# Designing a minibinder for the ChsH2 OB-fold protein

The target is a ChsH2 C-terminal OB-fold domain-containing protein from Actinomycetes.

Target sequence: MSTAADHADQILDDWLLDPSLAPAAGDEVLAPLYDAAQRGEVMLPFCAACAKPLELEQDICDGCGGGDRSWRAVAPHGTVHAATLMHRREPGLVHARGPYPIVDVELDSGHRLVMTTARPTDTAPRIGTAVHIAFRRLGDVVIPAIDTLEEDA

Starting binder sequence: GYYFQKVVKEGNIINAVFEDDNGDINILEFEKSEENMEYAKIILKREFGMADHPDVIEEVVDVFRQ

Co-folded model of the target and the binder:
């Protein structure tokens, strides 16, 4: 195994959510996403007919009306499209000690994903900031997360 | 569920305030922007159950536009 720097996208344990909130490990609709995440890859759906990026649970392409999906690995890069800080959540389900960010990321592939950060933070990133997609383990499932910026937002 | 209390703007920061079923206060804090205004609509509908409450969504959006 290489040095830790060569594995910056190592899967971290989740810092925020109770494991009971994990997606079902056998979710067949999102299996390609979760299977690829176990390998450190971002796999997302496209319309099989017109190649338009699709939302994760979208059945019908809103561009051409096609009903078939093609899952493809995408570059794990994007920009912050929007962000909010959430203050207080129900105890026992969210373990943050302060506010936590919820971030809408537009990937270079054109997909939008809503995620939090891979590492603890109490700040929201700036809109337009470049991000890398990392991974965190929640229960038995690996989910994507933002590898945070160290910069002032 | 969540019960809308108010939305307030202090400078460039907009806070949408909710009470949950336990009586605890939950606050969504946004920096004012067009991107965050559209995002607020999404979050309110999906996470705070406001899809059937267009009056709440409009009240929050109105504050973004001030």
């Amino acid at each position: 195994m290489s040095t830790a720097a060569d594995h910056a996208d190592q899967i971290l344990d989740d810092w925020l959510l109770d494991p009971s909130l994990a997606p079902a490990a056998g979710d067949e609709v999102l299996a390609p996403l979760y299977d690829a995440a176990q390998r450190g890859e971002v796999m997302l759906p496209f319309c099989a007919a017109c190649a338009k990026p699709l939302e994760l649970e979208q059945d019908i392409c809103d561009g051409c009306g096609g009903g078939d999906r093609s899952w493809r690995a995408v570059a794990p890069h994007g920009t912050v499209h929007a962000a909010t800080l959430m203050h207080r959540r129900e105890p026992g389900l969210v373990h943050a000690r302060g506010p936590y960010p919820i971030v809408d990321v537009e990937l270079d592939s054109g997909h939008r994903l809503v995620m939090t950060t891979a590492r603890p933070t109490d700040t929201a990133p700036r809109i337009g900031t470049a991000v890398h997609i990392a991974f965190r383990r929640l229960g038995d499932v690996v989910i994507p997360a933002i590898d945070t910026l160290e910069e002032d937002a | 569920g969540y019960y809308f209390q108010k939305v307030v703007k202090e400078g460039n920061i907009i806070n949408a305030v909710f009470e949950d079923d336990n009586g605890d206060i939950n606050i969504l804090e946004f920096e004012k922007s067009e991107e965050n205004m559209e995002y607020a609509k999404i979050i309110l509908k999906r996470e705070f159950g406001m899809a059937d409450h267009p009056d709440v969504i409009e009240e929050v959006v109105d504050v973004f536009r001030q």

Every structure and every effect on binding described here comes from a computational prediction, and none has been measured.

## The binder's third strand and helix

Problem: What do the binder mutations I25E, L28T and R46F do together? On the third strand, I25 grazes target H87 and R88, and L28 rests against target M86. R46, on the helix, has no consistent contact.

Solution: Predicted binding is greatly reduced, so the starting sequence remains the working design. The variant has no reliable placement on the target. Making two hydrophobic strand residues polar may contribute, but the three effects cannot be separated.

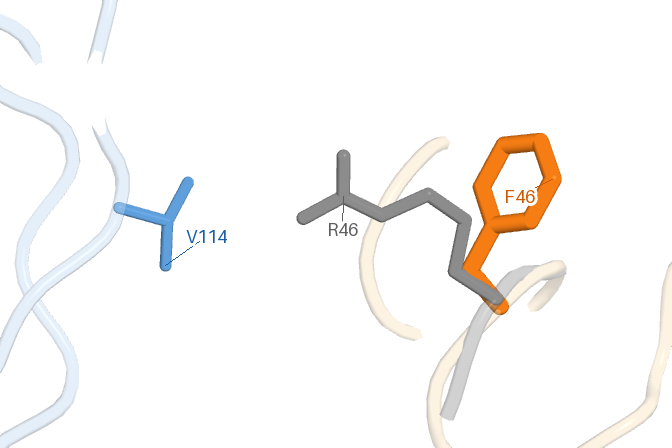
R46F near target V114, overlaid on the earlier pose, with the old side chain gray, the new one orange and target residues blue. In every panel, a dashed line is a polar contact in that particular model; only those that persist from model to model count as bonds in the text.

Problem: How does the design fare with E29N, F30T and Y39A? E29 hydrogen-bonds to target T84, L85 and H87, while F30 leans on T84. Y39 covers target A82, A83, T84, I102 and D104 and hydrogen-bonds to the I102 backbone.

Solution: It is expected to be a much weaker binder, and the variant is dropped. No convincing complex forms, plausibly because losing two rings removes much of the packing surface.

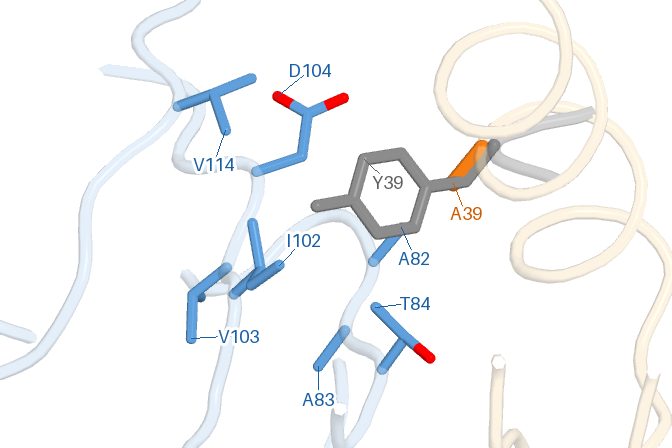
Y39A overlaid on the earlier pose, facing target A82, A83, T84, I102 and D104.

## The helix beside target A83

Problem: Binder N36 hydrogen-bonds to the backbone of target A83. What happens with N36V alone?

Solution: This is predicted to impair binding severely and is not kept. The binder's position becomes uncertain. Valine's side chain cannot hydrogen-bond, which suggests that the asparagine amide helps locate the helix on the target.

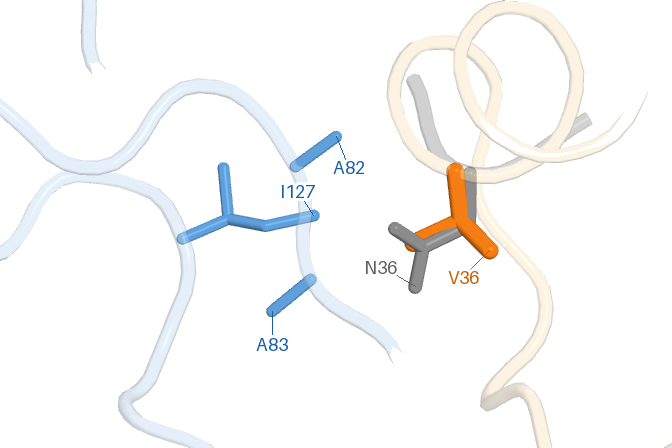
N36V overlaid on the earlier pose, beside target A82, A83 and I127.

Problem: What about N36M, joined by N22S and E35D? N36 has its bond to target A83, loop residue N22 brushes target E90, and E35 lightly meets target H81, A82 and I127.

Solution: The trio underperforms badly in silico and is set aside. It has no dependable pose. Methionine also lacks the amide, a likely cause, although the other mutations may share the blame.

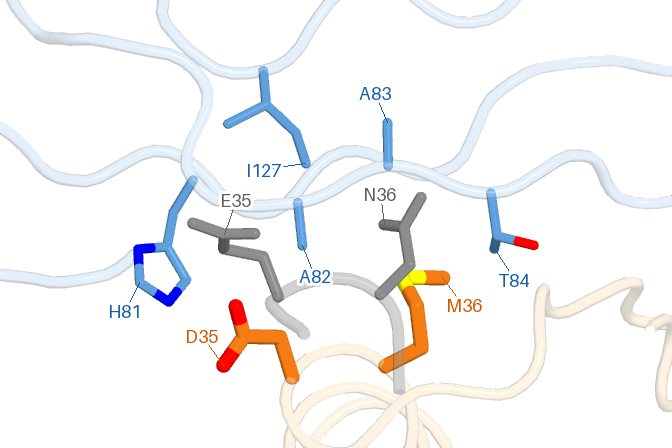
N36M and E35D near target H81, A82, A83 and I127.

## Side chains around target T84, M86 and I102

Problem: What follows from L28F and Y39W? Both enlarge a binder side chain, one lying on target M86 and the other on the target patch around A82 and I102.

Solution: Predicted binding is improved, and this becomes the working design. F28 still covers target M86. W39 gives up tyrosine's hydrogen bond and its packing against target T84, but reaches target V114. Broader hydrophobic contact may explain the gain, though neither mutation can be credited alone.

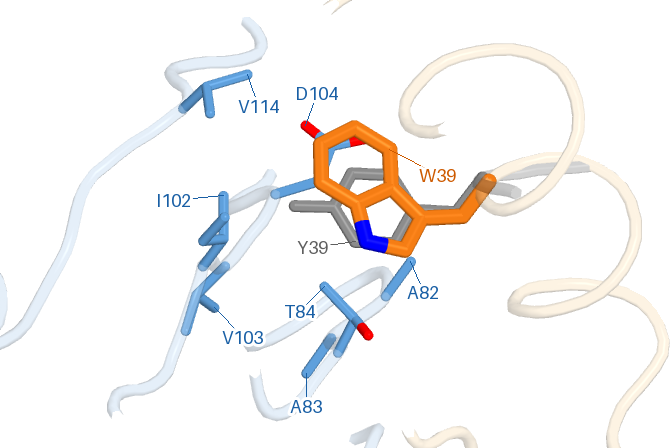
Y39W among target A82, A83, I102, D104 and V114.

Problem: How do the conservative swaps Y2W, F30L and E47D fare? Y2, on the first strand, hydrogen-bonds to target R88. F30 sits against target T84, and helix residue E47 against target I102.

Solution: A far weaker binder is expected, so the working design stands. W2 lies against target R88 without the hydrogen bond, L30 only skims target A83 and T84, and D47 loses steady contact. Binder I43 picks up target T84, but the shorter side chains probably leave the interface looser.

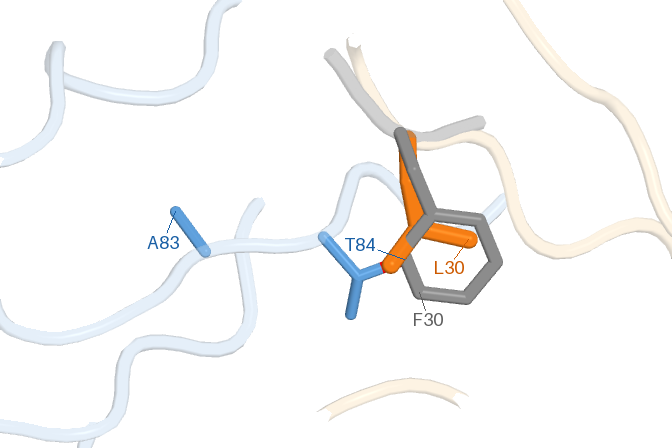
F30L beside target A83 and T84.

Problem: This step combines F30Y, S33A and N36E. F30 touches target T84, loop residue S33 grazes target I127, and N36 bonds to target A83. What is the effect?

Solution: Predicted binding falls sharply, and none of the three is kept. The binder cannot be placed with confidence. One possible reason is that charged glutamate cannot donate a hydrogen bond as asparagine can.

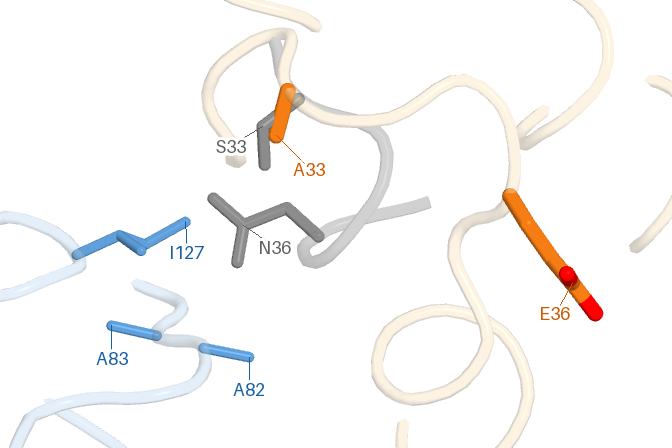
N36E and S33A overlaid on the earlier pose, near target A82, A83 and I127.

Problem: Binder Y2, F30 and F48 meet target R88, T84 and M86, respectively. What do Y2D, F30R and F48L do?

Solution: They are predicted to impair binding heavily and are discarded. No clear binding mode emerges. Putting a charge where the F30 ring was packed could be costly, but this step does not isolate it.

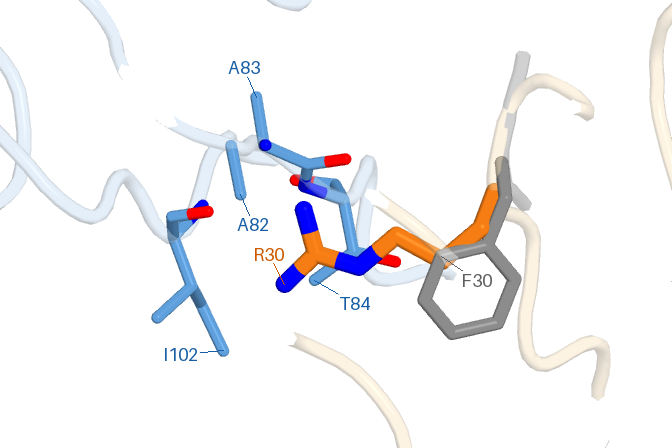
F30R overlaid on the earlier pose, near target A82, A83, T84 and I102.

Problem: What if F48D alone replaces the helix ring that touches target M86 with a small acid?

Solution: The variant outperforms the working design in silico and replaces it, now carrying F28, W39 and D48. D48 has no steady target contact. Elsewhere, N26 gains a hydrogen bond to target R88, and target T84 gains packing from F28 and a hydrogen bond from W39 while losing its bond to the E29 backbone. The benefit may therefore be indirect, arising as the interface resettles.

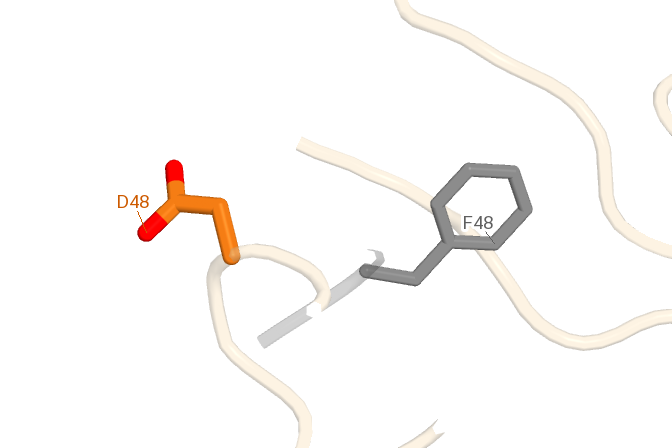
F48D with the old binder overlaid on the new pose and no target residue close enough to draw.

Problem: Binder F28 now lies across target T84 and M86. What does trimming it with F28A do?

Solution: Predicted binding is strongly reduced, so F28 stays. The variant finds no reliable pose. With aspartate at binder position 48, the mutation leaves neither 28 nor 48 with a large hydrophobic side chain, which probably weakens packing around target M86.

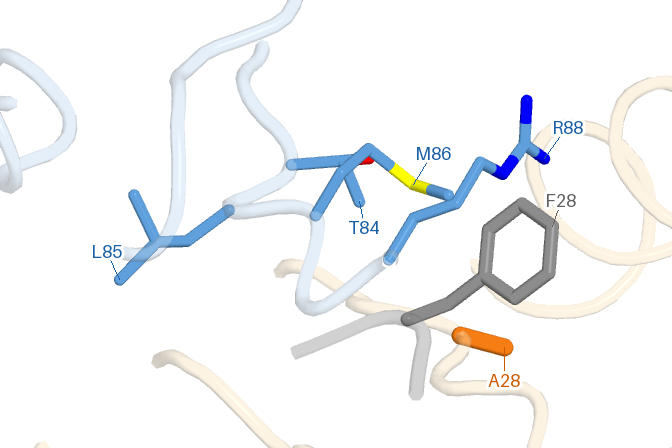
F28A overlaid on the earlier pose, facing target T84, L85, M86 and R88.

## The target's R88 loop, the I102 patch and nearby binder positions

Problem: What comes of pairing N26V with W39F? N26 hydrogen-bonds to target R88. W39 covers target A82, A83, I102, D104 and V114 and hydrogen-bonds to T84.

Solution: The pair is expected to bind far more weakly and is not adopted. Its placement is too uncertain to read contacts from. Both mutations remove a hydrogen-bonding group, but that does not establish which is responsible.

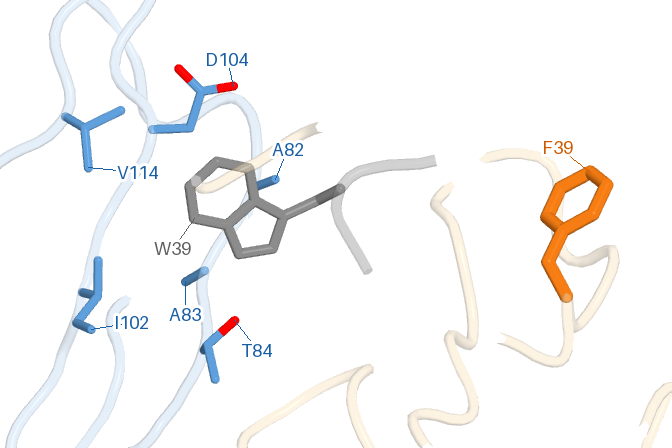
W39F overlaid on the earlier pose, among target A82, T84, I102 and V114.

Problem: Binder V17, on the second strand, makes no regular contact with the target. Does V17I matter?

Solution: Predicted binding is essentially unchanged, and V17 is retained. I17 also stays out of the interface. A close approach between two negative charges, binder D20 and target E90, disappears without evident benefit.

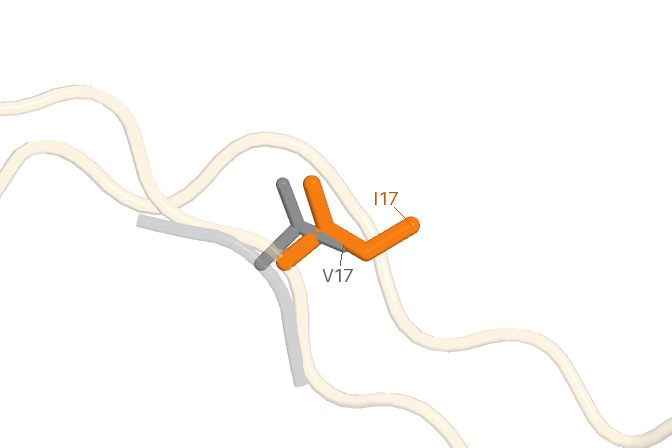
V17I, with no target residue near enough to draw.

Problem: How does W39F fare alongside N26Q and H53K? W39 occupies the target's I102 patch, N26 bonds to target R88, and loop residue H53 has no steady contact.

Solution: The variant performs about equally in silico, leaving the working design in place. F39 covers the same patch, including target T84, and Q26 rests on target M86 and R88. Other contacts trade off: E29 regains its backbone bond to target T84, for example, while E47 loses a salt bridge to target R88. Phenylalanine can evidently serve at 39, which casts suspicion on valine in the N26V pairing.

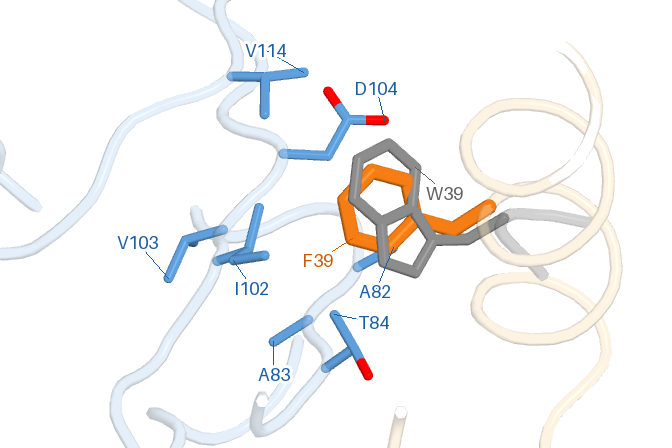
W39F against target A82, A83, T84, I102, D104 and V114.

## Along the target strand from H81 to H87

Problem: What happens when W39F comes with E31W and N36I? Strand residue E31 has no consistent target partner, N36 bonds to target A83, and W39 covers the adjoining patch.

Solution: Predicted binding drops steeply, and the combination is rejected. No trustworthy complex appears. Given the result for N36V alone, losing the amide is the likeliest explanation.

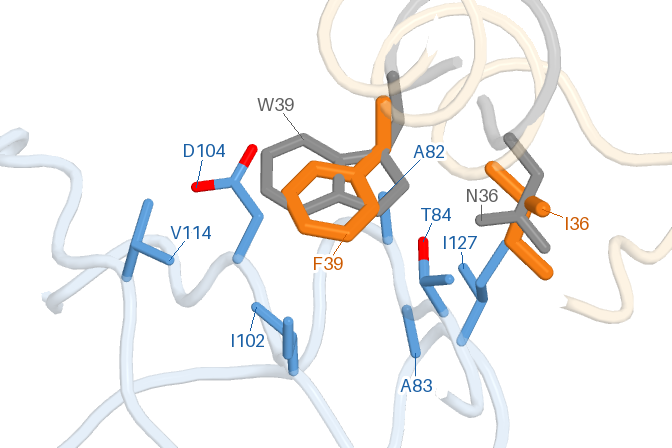
W39F and N36I overlaid on the earlier pose, near target A83, I102, V114 and I127.

Problem: N36F on its own exchanges the hydrogen bond to target A83 for an aromatic ring. How does that trade work out?

Solution: It underperforms by a wide margin in silico, and N36 stays. The pose is again unresolved. Since both small and large hydrophobic replacements fare poorly, this site appears to depend on asparagine's polar contact.

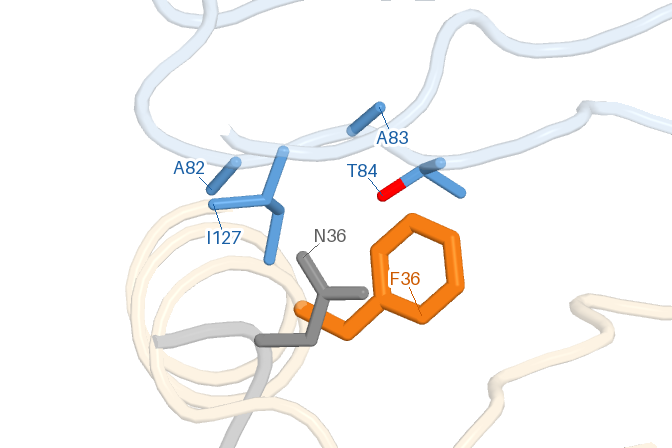
N36F overlaid on the earlier pose, beside target A82, A83, T84 and I127.

Problem: What do F28A, W39F and D48F do together? F28 covers target T84 and M86, W39 sits on the target's I102 patch, and D48 has no steady contact.

Solution: They are predicted to improve binding, and all three enter the working design. A28 only skims the target strand, F48 returns to target M86, and F39 covers the patch, including target T84 and V114. E29 regains its backbone bond to target T84. Y2 and N26 lose their hydrogen bonds to target R88, and Y2 forms one with target E90. F28A alone was very costly, so its context matters: plausibly, the ring at 48 makes the ring at 28 dispensable.

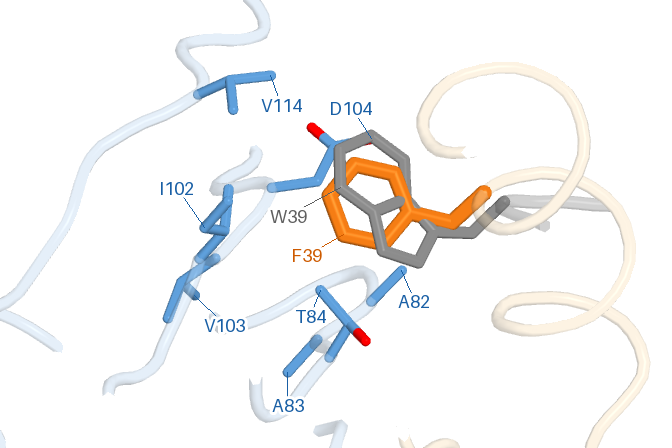
W39F surrounded by target A82, A83, T84, I102, D104 and V114.

Problem: Binder I27 pairs backbone to backbone with target H87 and also packs against it, while F30 touches target T84. What is the effect of I27N and F30Q?

Solution: The result is expected to be a much weaker binder and is not carried forward. It has no convincing pose. Backbone pairing remains chemically possible, so the hydrophobic side chains may be what holds this strand in position.

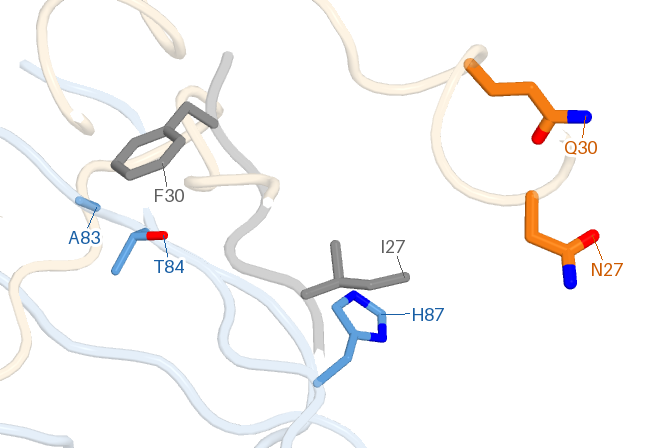
I27N and F30Q overlaid on the earlier pose, along target A83, T84 and H87.

Problem: How does the design respond to N26D, E35Q and F48L? N26 rests against target R88, E35 against target H81 and I127, and F48 against target M86.

Solution: Predicted binding holds about level, and the working design is retained. D26 and Q35 keep the same partners. L48 leaves target M86 and just brushes R88, while A28 settles onto M86 and Y2 regains its bond to R88, perhaps compensating.

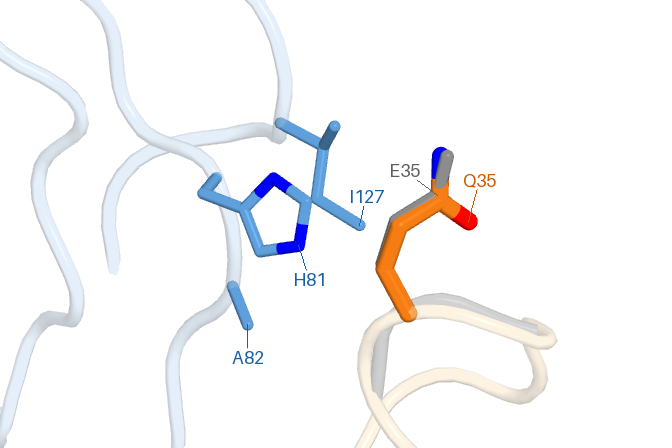
E35Q next to target H81, A82 and I127.

## What this target wants from a binder

The best design overall comes from the F28A, W39F and D48F step. It differs from the start only by L28A and Y39F, yet it is expected to be a far stronger binder, and its interface is modelled with confidence.

Final binder sequence: GYYFQKVVKEGNIINAVFEDDNGDINIAEFEKSEENMEFAKIILKREFGMADHPDVIEEVVDVFRQ

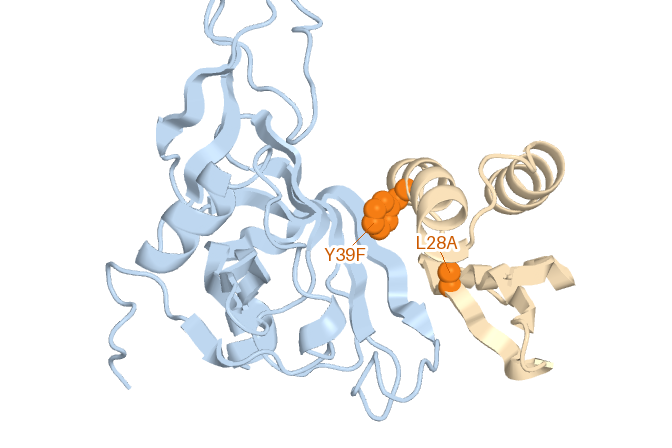
The final complex, with the target pale blue, the binder pale orange and side chains that differ from the start as orange spheres.

The predictions favor a binder strand that pairs with the target's strand, through backbone bonds from I27 to target H87 and from E29 to target L85. They favor keeping I27 hydrophobic and F30 against target T84. Every variant that replaced F30 fared much worse, though each carried other mutations too.

On the helix, the clearest preference is for asparagine at 36, bonded to the backbone of target A83. Position 39 suits an aromatic ring over target A82, A83, I102 and V114, and phenylalanine is large enough.

Near target M86, binder positions 28 and 48 are best chosen together, with a sizeable hydrophobic residue at one of them. Beside target R88, polar asparagine, glutamine or aspartate all appear acceptable at 26. In the best design, Y2 and E47 also engage that target loop, through a hydrogen bond to E90 and a salt bridge to R88, respectively.

The predictions argue against replacing N36, making I27 and F30 polar together, or pairing alanine at 28 with aspartate at 48. More tentatively, they also disfavor valine at 26.